# A nanobody against a gammaproteobacterial topoisomerase II, mutation by mutation

The starting design was a 117-residue nanobody, modelled against topoisomerase II from Gammaproteobacteria (possibly just one domain of it). Every structure and change in binding here was computed, not measured.

Target sequence: MSQRIVVDIHLSAEEYLRYYRGEIKLVQATSVDGRRVRFPANVLQHVIGHDGIHGRYAIEFDGDGRFQSIKRVD

Starting nanobody: EVQLVESGGGLVQPGGSLRLSCAASGGTISLGVIGWFRQAPGKEREFVAAILVRIGLTAYADSVKGRFTISADNSKNTAYLQMNSLKPEDTAVYYCAKFRDFGYDDWGQGTLVTVSS

Numbering runs sequentially along each chain rather than following an antibody scheme.

The nanobody lay against the target's helix carrying Ala13, Leu17 and Tyr20. Its Val33, Phe99 and Tyr104 gathered around that tyrosine, while framework residues Phe47 and Tyr60 met target Arg21. In CDR2, Arg54 and Ile55 held the target stretch from Gln45 to His50, and in CDR3, Asp101 hydrogen-bonded to target Asn42.

Each candidate was made from, and compared with, the best design so far, called the parent.

## Gly35Arg/Leu52Ile/Phe102Tyr/Asp105Ser

Predicted binding was improved, and this candidate became the parent. In CDR1, Gly35 had made no steady contact, whereas arginine packed against target Tyr20 and hydrogen-bonded to the backbone of Tyr20 and Gly22. Its long side chain suits reaching exposed carbonyls.

In CDR2, a loosely touching Leu52 became an isoleucine seated against target Tyr16, Leu17 and Ile48. CDR3 residue 102 moved from target Leu26 and Pro40 to hydrogen-bond with the backbone of Gly65 and Arg66. Ser105 made no steady contact, and the binder's Tyr104 let go of Tyr20. No single mutation can take the credit.

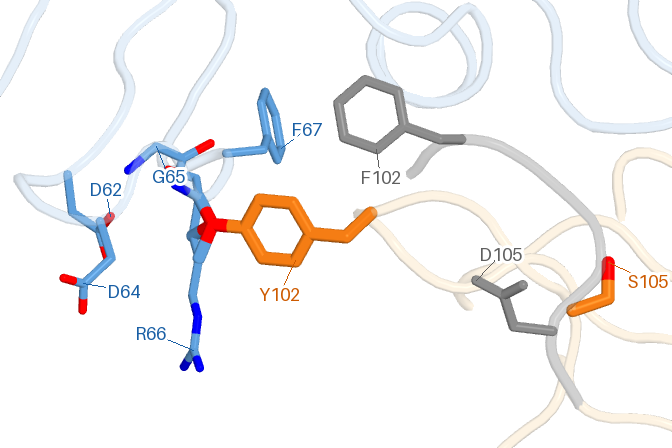
Phe102Tyr and Asp105Ser near target Gly65, Arg66 and Phe67, with the old binder laid onto the new pose; old side chains are gray, new ones orange and target residues blue. Each close-up shows one of several predicted models, with close polar atoms joined by dashes; only those that persist from model to model count as bonds in the text.

## Ile52Phe/Phe99Val

The modelled interaction got stronger, and both mutations were kept. Phe52 retained the isoleucine's hydrophobic partners and also reached target Tyr20. In CDR3, the smaller Val99 still covered target Tyr20 and Ile24 and added Asn42, while the backbone of neighbouring Arg100 gained a hydrogen bond to target Gln45. Trimming position 99 may have let the loop settle closer.

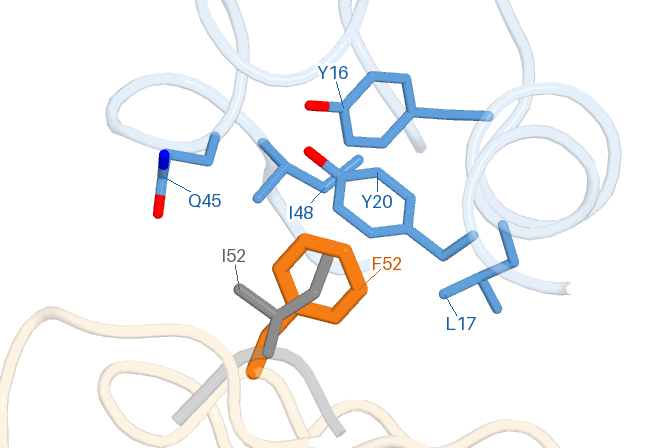
Ile52Phe among target Tyr16, Leu17, Tyr20 and Ile48.

## Tyr102Phe/Tyr104Gly

This pair was predicted to be helpful and was carried forward. Without its hydroxyl, residue 102 shifted from target Arg66 to Phe67, a natural partner for an aromatic ring. Position 104 had no steady contact before or after. Glycine may have allowed a better CDR3 shape, but the contacts alone do not explain the gain.

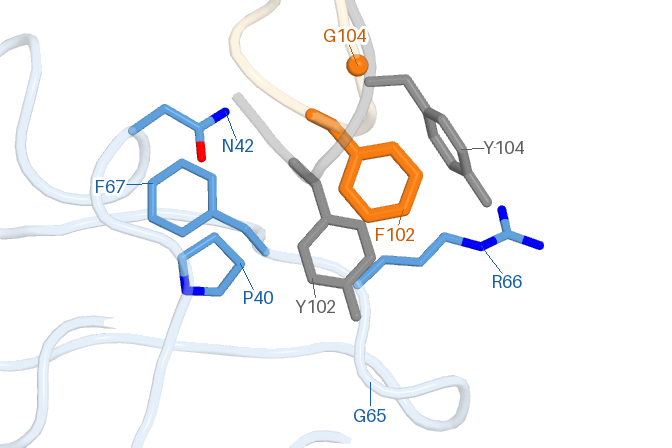
Tyr102Phe and Tyr104Gly near target Pro40, Asn42, Arg66 and Phe67.

## Gly32Leu/Ile55Gly/Arg100Tyr

Predicted binding was sharply reduced, with no reliable pose, so the parent stayed. In the parent, Ile55 lay along target Ile48, Gly49 and His50, a contact that glycine has no side chain to fill. Arg100 had bonded through its backbone to target Asn42 and Gln45, and Gly32 had only grazed Gln45. Losing the isoleucine is a plausible cause, though an unconfirmed one.

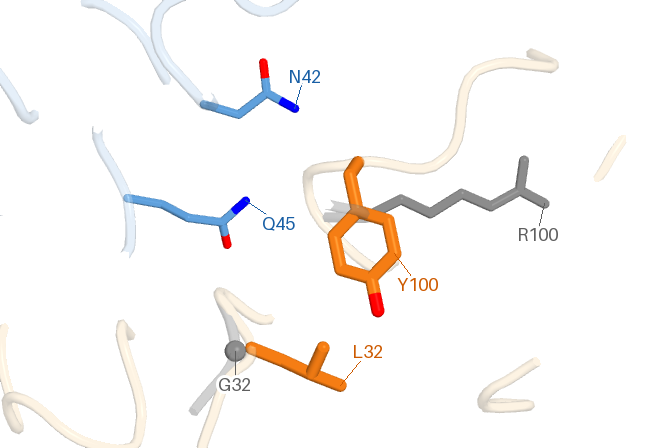
Arg100Tyr and Gly32Leu beside target Asn42 and Gln45, with the variant laid onto the parent's pose.

## Phe52Ile/Val99Ser

These mutations improved predicted binding and gave a new parent. Ile52 gave up target Tyr20 but kept Tyr16, Leu17 and Ile48. Ser99 traded the valine's packing for a hydrogen bond to target Gln45, whose amide suits a small hydroxyl partner. Framework Phe37 also came to rest on target Arg21 and Gly22. Evidently the phenylalanine at 52 was dispensable in this setting.

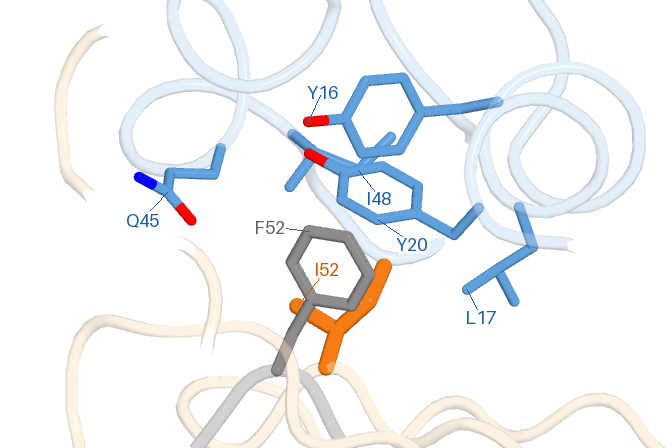
Phe52Ile facing target Tyr16, Leu17, Tyr20 and Ile48.

## Leu31Lys/Gly32Ile

The modelled interaction became much weaker, and the candidate was dropped. Leu31 in CDR1 had packed against target His46, but lysine only skimmed Gln45, as did Ile32. Farther away, the binder's Arg35 lost target Gly22 and Ile24, and its Lys65 sat near the similarly charged target Arg21. Losing a hydrophobic contact at one edge may have shifted the whole nanobody.

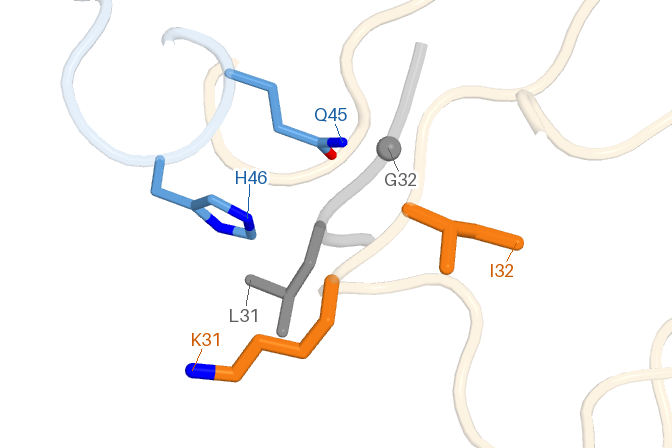
Leu31Lys and Gly32Ile near target Gln45 and His46.

## Ile34Val/Leu57Tyr/Ser99Gln/Gly104Asp

This set was predicted to be very harmful and was not kept. Gln99 packed on target Tyr20 and Asn42 but lacked the serine's bond to Gln45. Asp104 lost the backbone hydrogen bond that Gly104 made to target Asn42 in this parent. In CDR2, Tyr57 added target Glu14 to the leucine's Ala13 and Leu17, while position 34 stayed out of contact. The larger CDR3 residues may have disturbed a close polar fit.

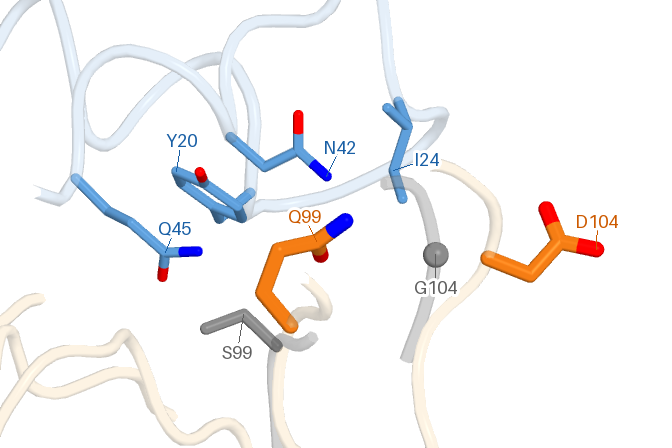
Ser99Gln and Gly104Asp near target Tyr20, Ile24, Asn42 and Gln45.

## Ser99Tyr/Asp101Gly/Phe102Gly

Predicted binding fell steeply, leaving the parent in place. Tyr99 lay against target Tyr20 and Asn42 instead of bonding to Gln45. The two glycines gave up Asp101's hydrogen bond to target His46 and Phe102's packing on Phe67. Besides removing contacts, they created a run of glycines that probably made CDR3 floppier.

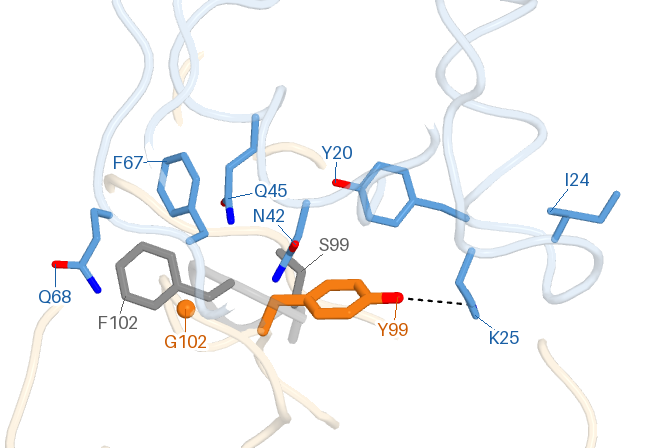
Ser99Tyr and Phe102Gly with target Tyr20, Asn42, Gln45 and Phe67.

## Gly32Ser/Thr58Tyr

Predicted binding was essentially unchanged, and the parent was retained. Before and after, residue 32 only brushed target Gln45, and CDR2 residue 58 only brushed Leu17. Both sat at the margin, where these side chains apparently had little to gain or disrupt.

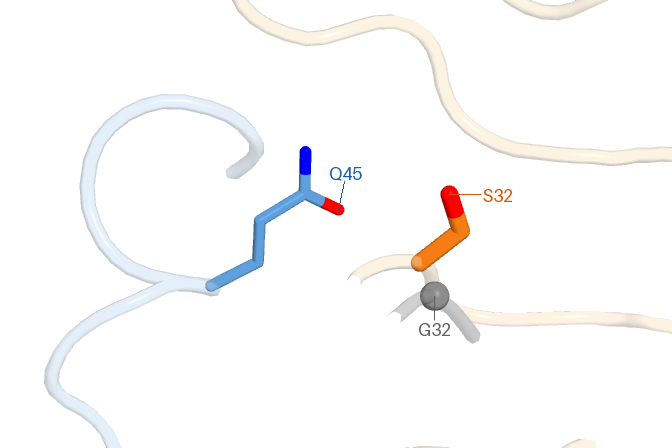
Gly32Ser beside target Gln45.

## Arg35Gly/Ser105Asp

Restoring these two starting residues made the modelled interaction far weaker, so the pair was discarded. Glycine lost all of the arginine's packing and hydrogen bonding around target Tyr20, Gly22 and Ile24, and the binder's Phe37 came away from Arg21 and Gly22. Ser105 had hardly touched target Ile24, and aspartate made no steady contact. Arg35 was therefore the likelier cause, although it was not changed alone.

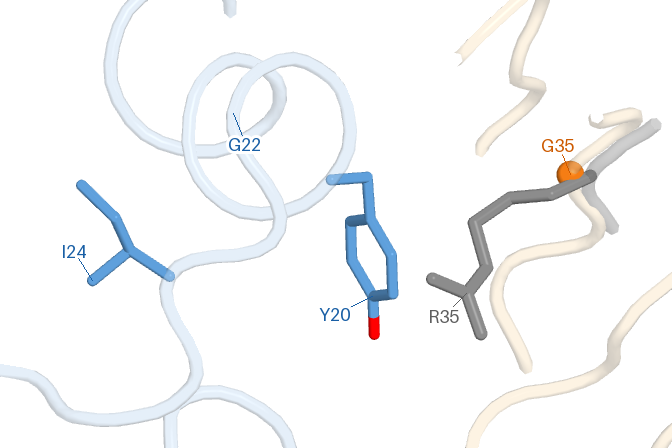
Arg35Gly opposite target Tyr20, Gly22 and Ile24.

## Val33Tyr/Arg54Val/Ile55Asn/Gly103Thr

This candidate was rejected, with greatly reduced predicted binding and no trustworthy pose. The parent's Arg54 had hydrogen-bonded to the backbone of target Gln45, His46 and Ile48, which a valine side chain cannot do. Asparagine made the Ile55 packing site polar, tyrosine added bulk where Val33 met target Tyr20, and threonine replaced a glycine close to target Pro40 and Asn42. Any of these could have contributed.

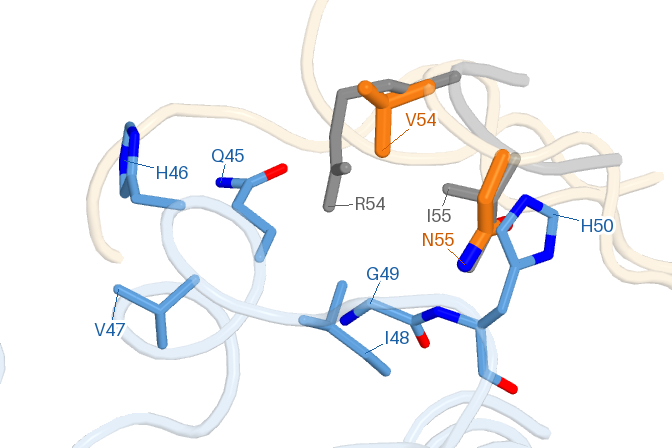
Ile55Asn and Arg54Val along the target stretch from Gln45 to His50.

## Leu31Asn/Gly104Ser

The pair was predicted to be strongly harmful and was set aside. Asn31 made only glancing contact with target Gln45 and His46, where leucine had packed on the histidine ring. Ser104 lost the glycine's backbone bond to target Asn42. Both losses echoed earlier candidates, suggesting that position 31 needed hydrophobic surface and that 104 needed glycine's backbone freedom.

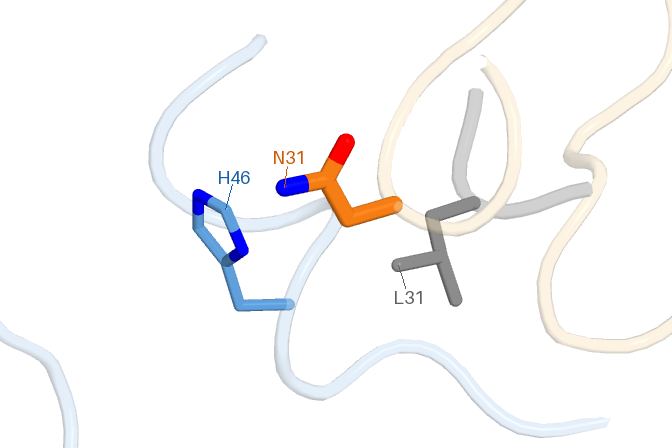
Leu31Asn next to target His46.

## Leu31Met/Leu57Val/Phe102Asn

The modelled interaction strengthened, making this the new parent. Met31, still hydrophobic, preserved the packing on target His46. The shorter Val57 kept target Ala13 and released Leu17. Asn102 replaced ring packing on target Phe67 with a hydrogen bond to its backbone, and the binder's Asp101 gained one to target Gln45. A compact amide may suit that exposed loop, though its contribution was not isolated.

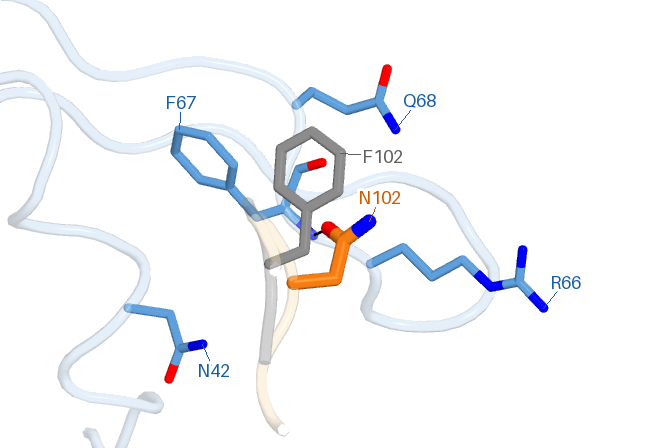
Phe102Asn near target Asn42, Arg66, Phe67 and Gln68.

## Ala50Asp/Ile52Met/Thr58Val/Ser99Trp

Predicted binding dropped heavily and no dependable pose emerged, so nothing was kept. Tryptophan put a large ring where Ser99 had bonded to target Gln45. Aspartate replaced the binder's Ala50, bringing a charge near the hydrophobic target Leu17. Met52 altered the side chain filling the Tyr16, Leu17 and Ile48 patch, while Thr58 had been peripheral. Crowding and a buried charge are both possible explanations.

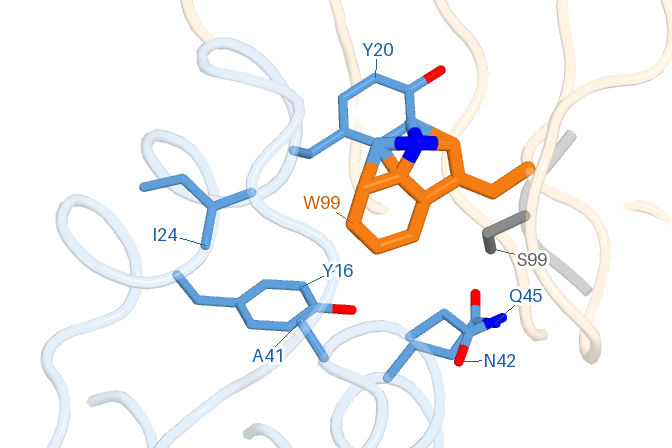
Ser99Trp among target Tyr20, Ile24, Asn42 and Gln45.

## Ile52Gly/Thr58Lys/Asn102Arg

These mutations were predicted to be very harmful, and the parent stood. Gly52 left the target's Tyr16, Leu17 and Ile48 patch largely unfilled. Arg102 gave up the bond to the target Phe67 backbone and lay against Arg66, bringing positive charges together. Lys58 remained marginal. Lost hydrophobic packing and repulsion could each account for the decline.

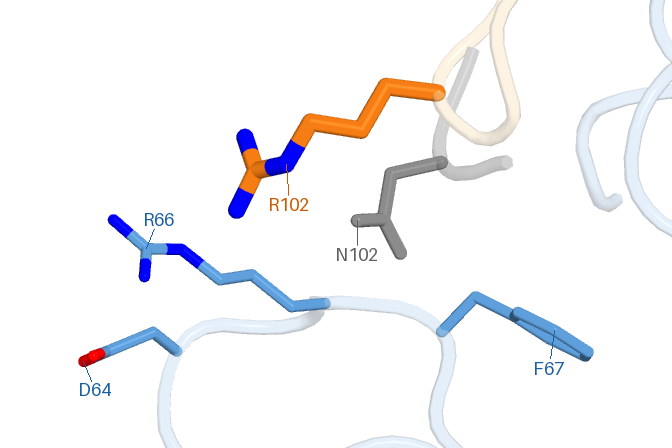
Asn102Arg near target Asp64, Arg66 and Phe67.

## Met31Leu/Arg100Tyr/Gly103Val/Gly104Ile

The modelled interaction weakened greatly, and the candidate was abandoned. Tyr100 kept the backbone bond to target Asn42 but lost the one to Gln45, as did the binder's Ser99 and Asp101 with their own bonds to Gln45. Val103 made no steady contact, and Ile104 lost target Asn42. Leu31 slipped off target His46, although leucine had packed there in earlier parents. That points toward a reshaped CDR3, perhaps from branched residues replacing its glycines.

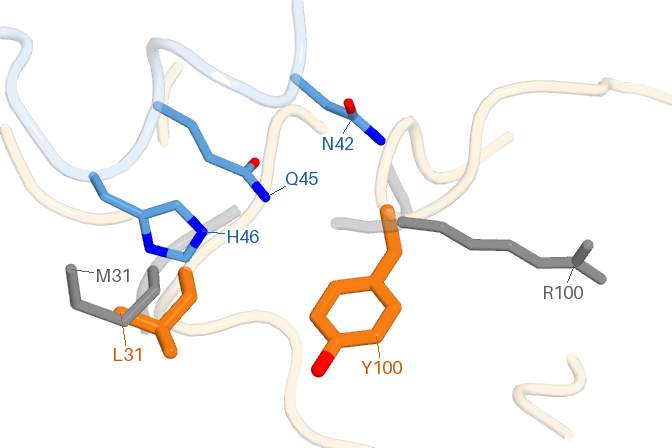
Arg100Tyr and Met31Leu near target Asn42, Gln45 and His46.

## Arg35Trp/Ile55Thr

Predicted binding was much reduced, and the parent was kept. The nanobody adopted a different pose. Trp35 hydrogen-bonded to target Tyr20 and packed on Tyr20 and Ile48, but lacked the arginine's backbone bonds to Tyr20 and Gly22. Thr55 lost the isoleucine's hold on target Ile48, Gly49 and His50. Changing two separate anchors probably allowed the shift.

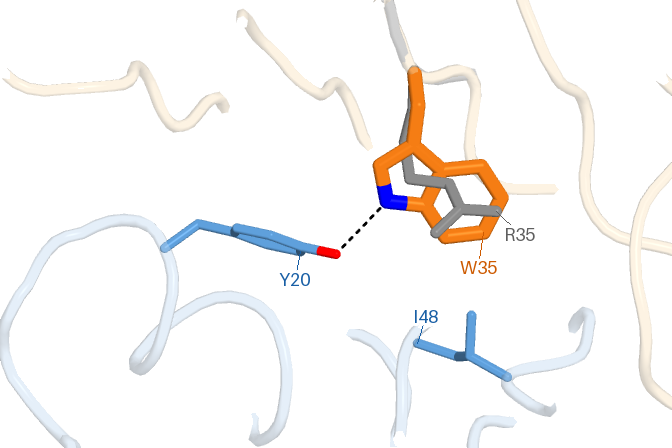
Arg35Trp with target Tyr20 and Ile48, the old binder laid onto the new pose.

## The final design

The best design overall came from the Leu31Met/Leu57Val/Phe102Asn candidate. Relative to the start, it carried Leu31Met/Gly35Arg/Leu52Ile/Leu57Val/Phe99Ser/Phe102Asn/Tyr104Gly/Asp105Ser. Its predicted binding was greatly improved, and its interface was modelled with confidence.

Final nanobody: EVQLVESGGGLVQPGGSLRLSCAASGGTISMGVIRWFRQAPGKEREFVAAIIVRIGVTAYADSVKGRFTISADNSKNTAYLQMNSLKPEDTAVYYCAKSRDNGGSDWGQGTLVTVSS

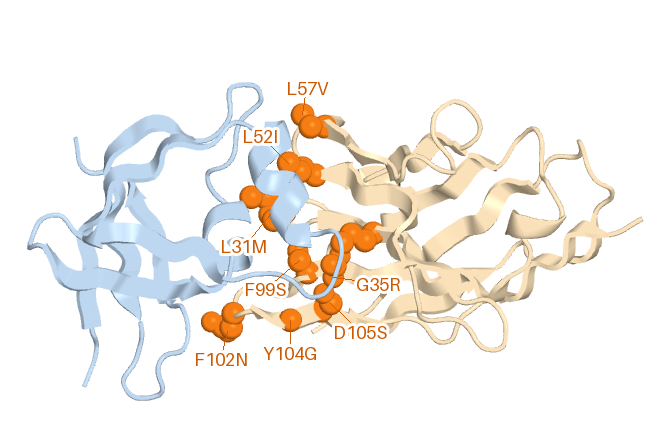
The final complex, with the target pale blue, the binder pale orange and side chains that differ from the start shown as orange spheres.

## What this target wants from a binder

Because mutations always came in groups, these preferences are inferences. The predictions favored two arginines that bond to target backbone: Arg35 at Tyr20 and Gly22, and Arg54 at Gln45 and Ile48. They also favored hydrophobic side chains around them, with isoleucine or phenylalanine at 52 for the target's Tyr16, Leu17 and Ile48 patch, Ile55 along Ile48 to His50, and methionine or leucine at 31 against His46. The binder's Val33 covered target Tyr20, and framework Phe37, Phe47 and Tyr60 held Arg21.

In CDR3, the predictions favored hydrogen bonding over bulk. Ser99, Asp101 and the backbones of Arg100 and Gly104 engaged the target's Asn42, Gln45 and His46, while Asn102 reached the backbone of Phe67, although aromatic residues had also served at 102.

The modelled results argued against removing either arginine anchor, putting glycine at 52, or placing small or polar residues at 55 and polar ones at 31. They also disfavored enlarging Ser99, replacing the glycines at 103 and 104, and setting a positive charge at 102 beside target Arg66.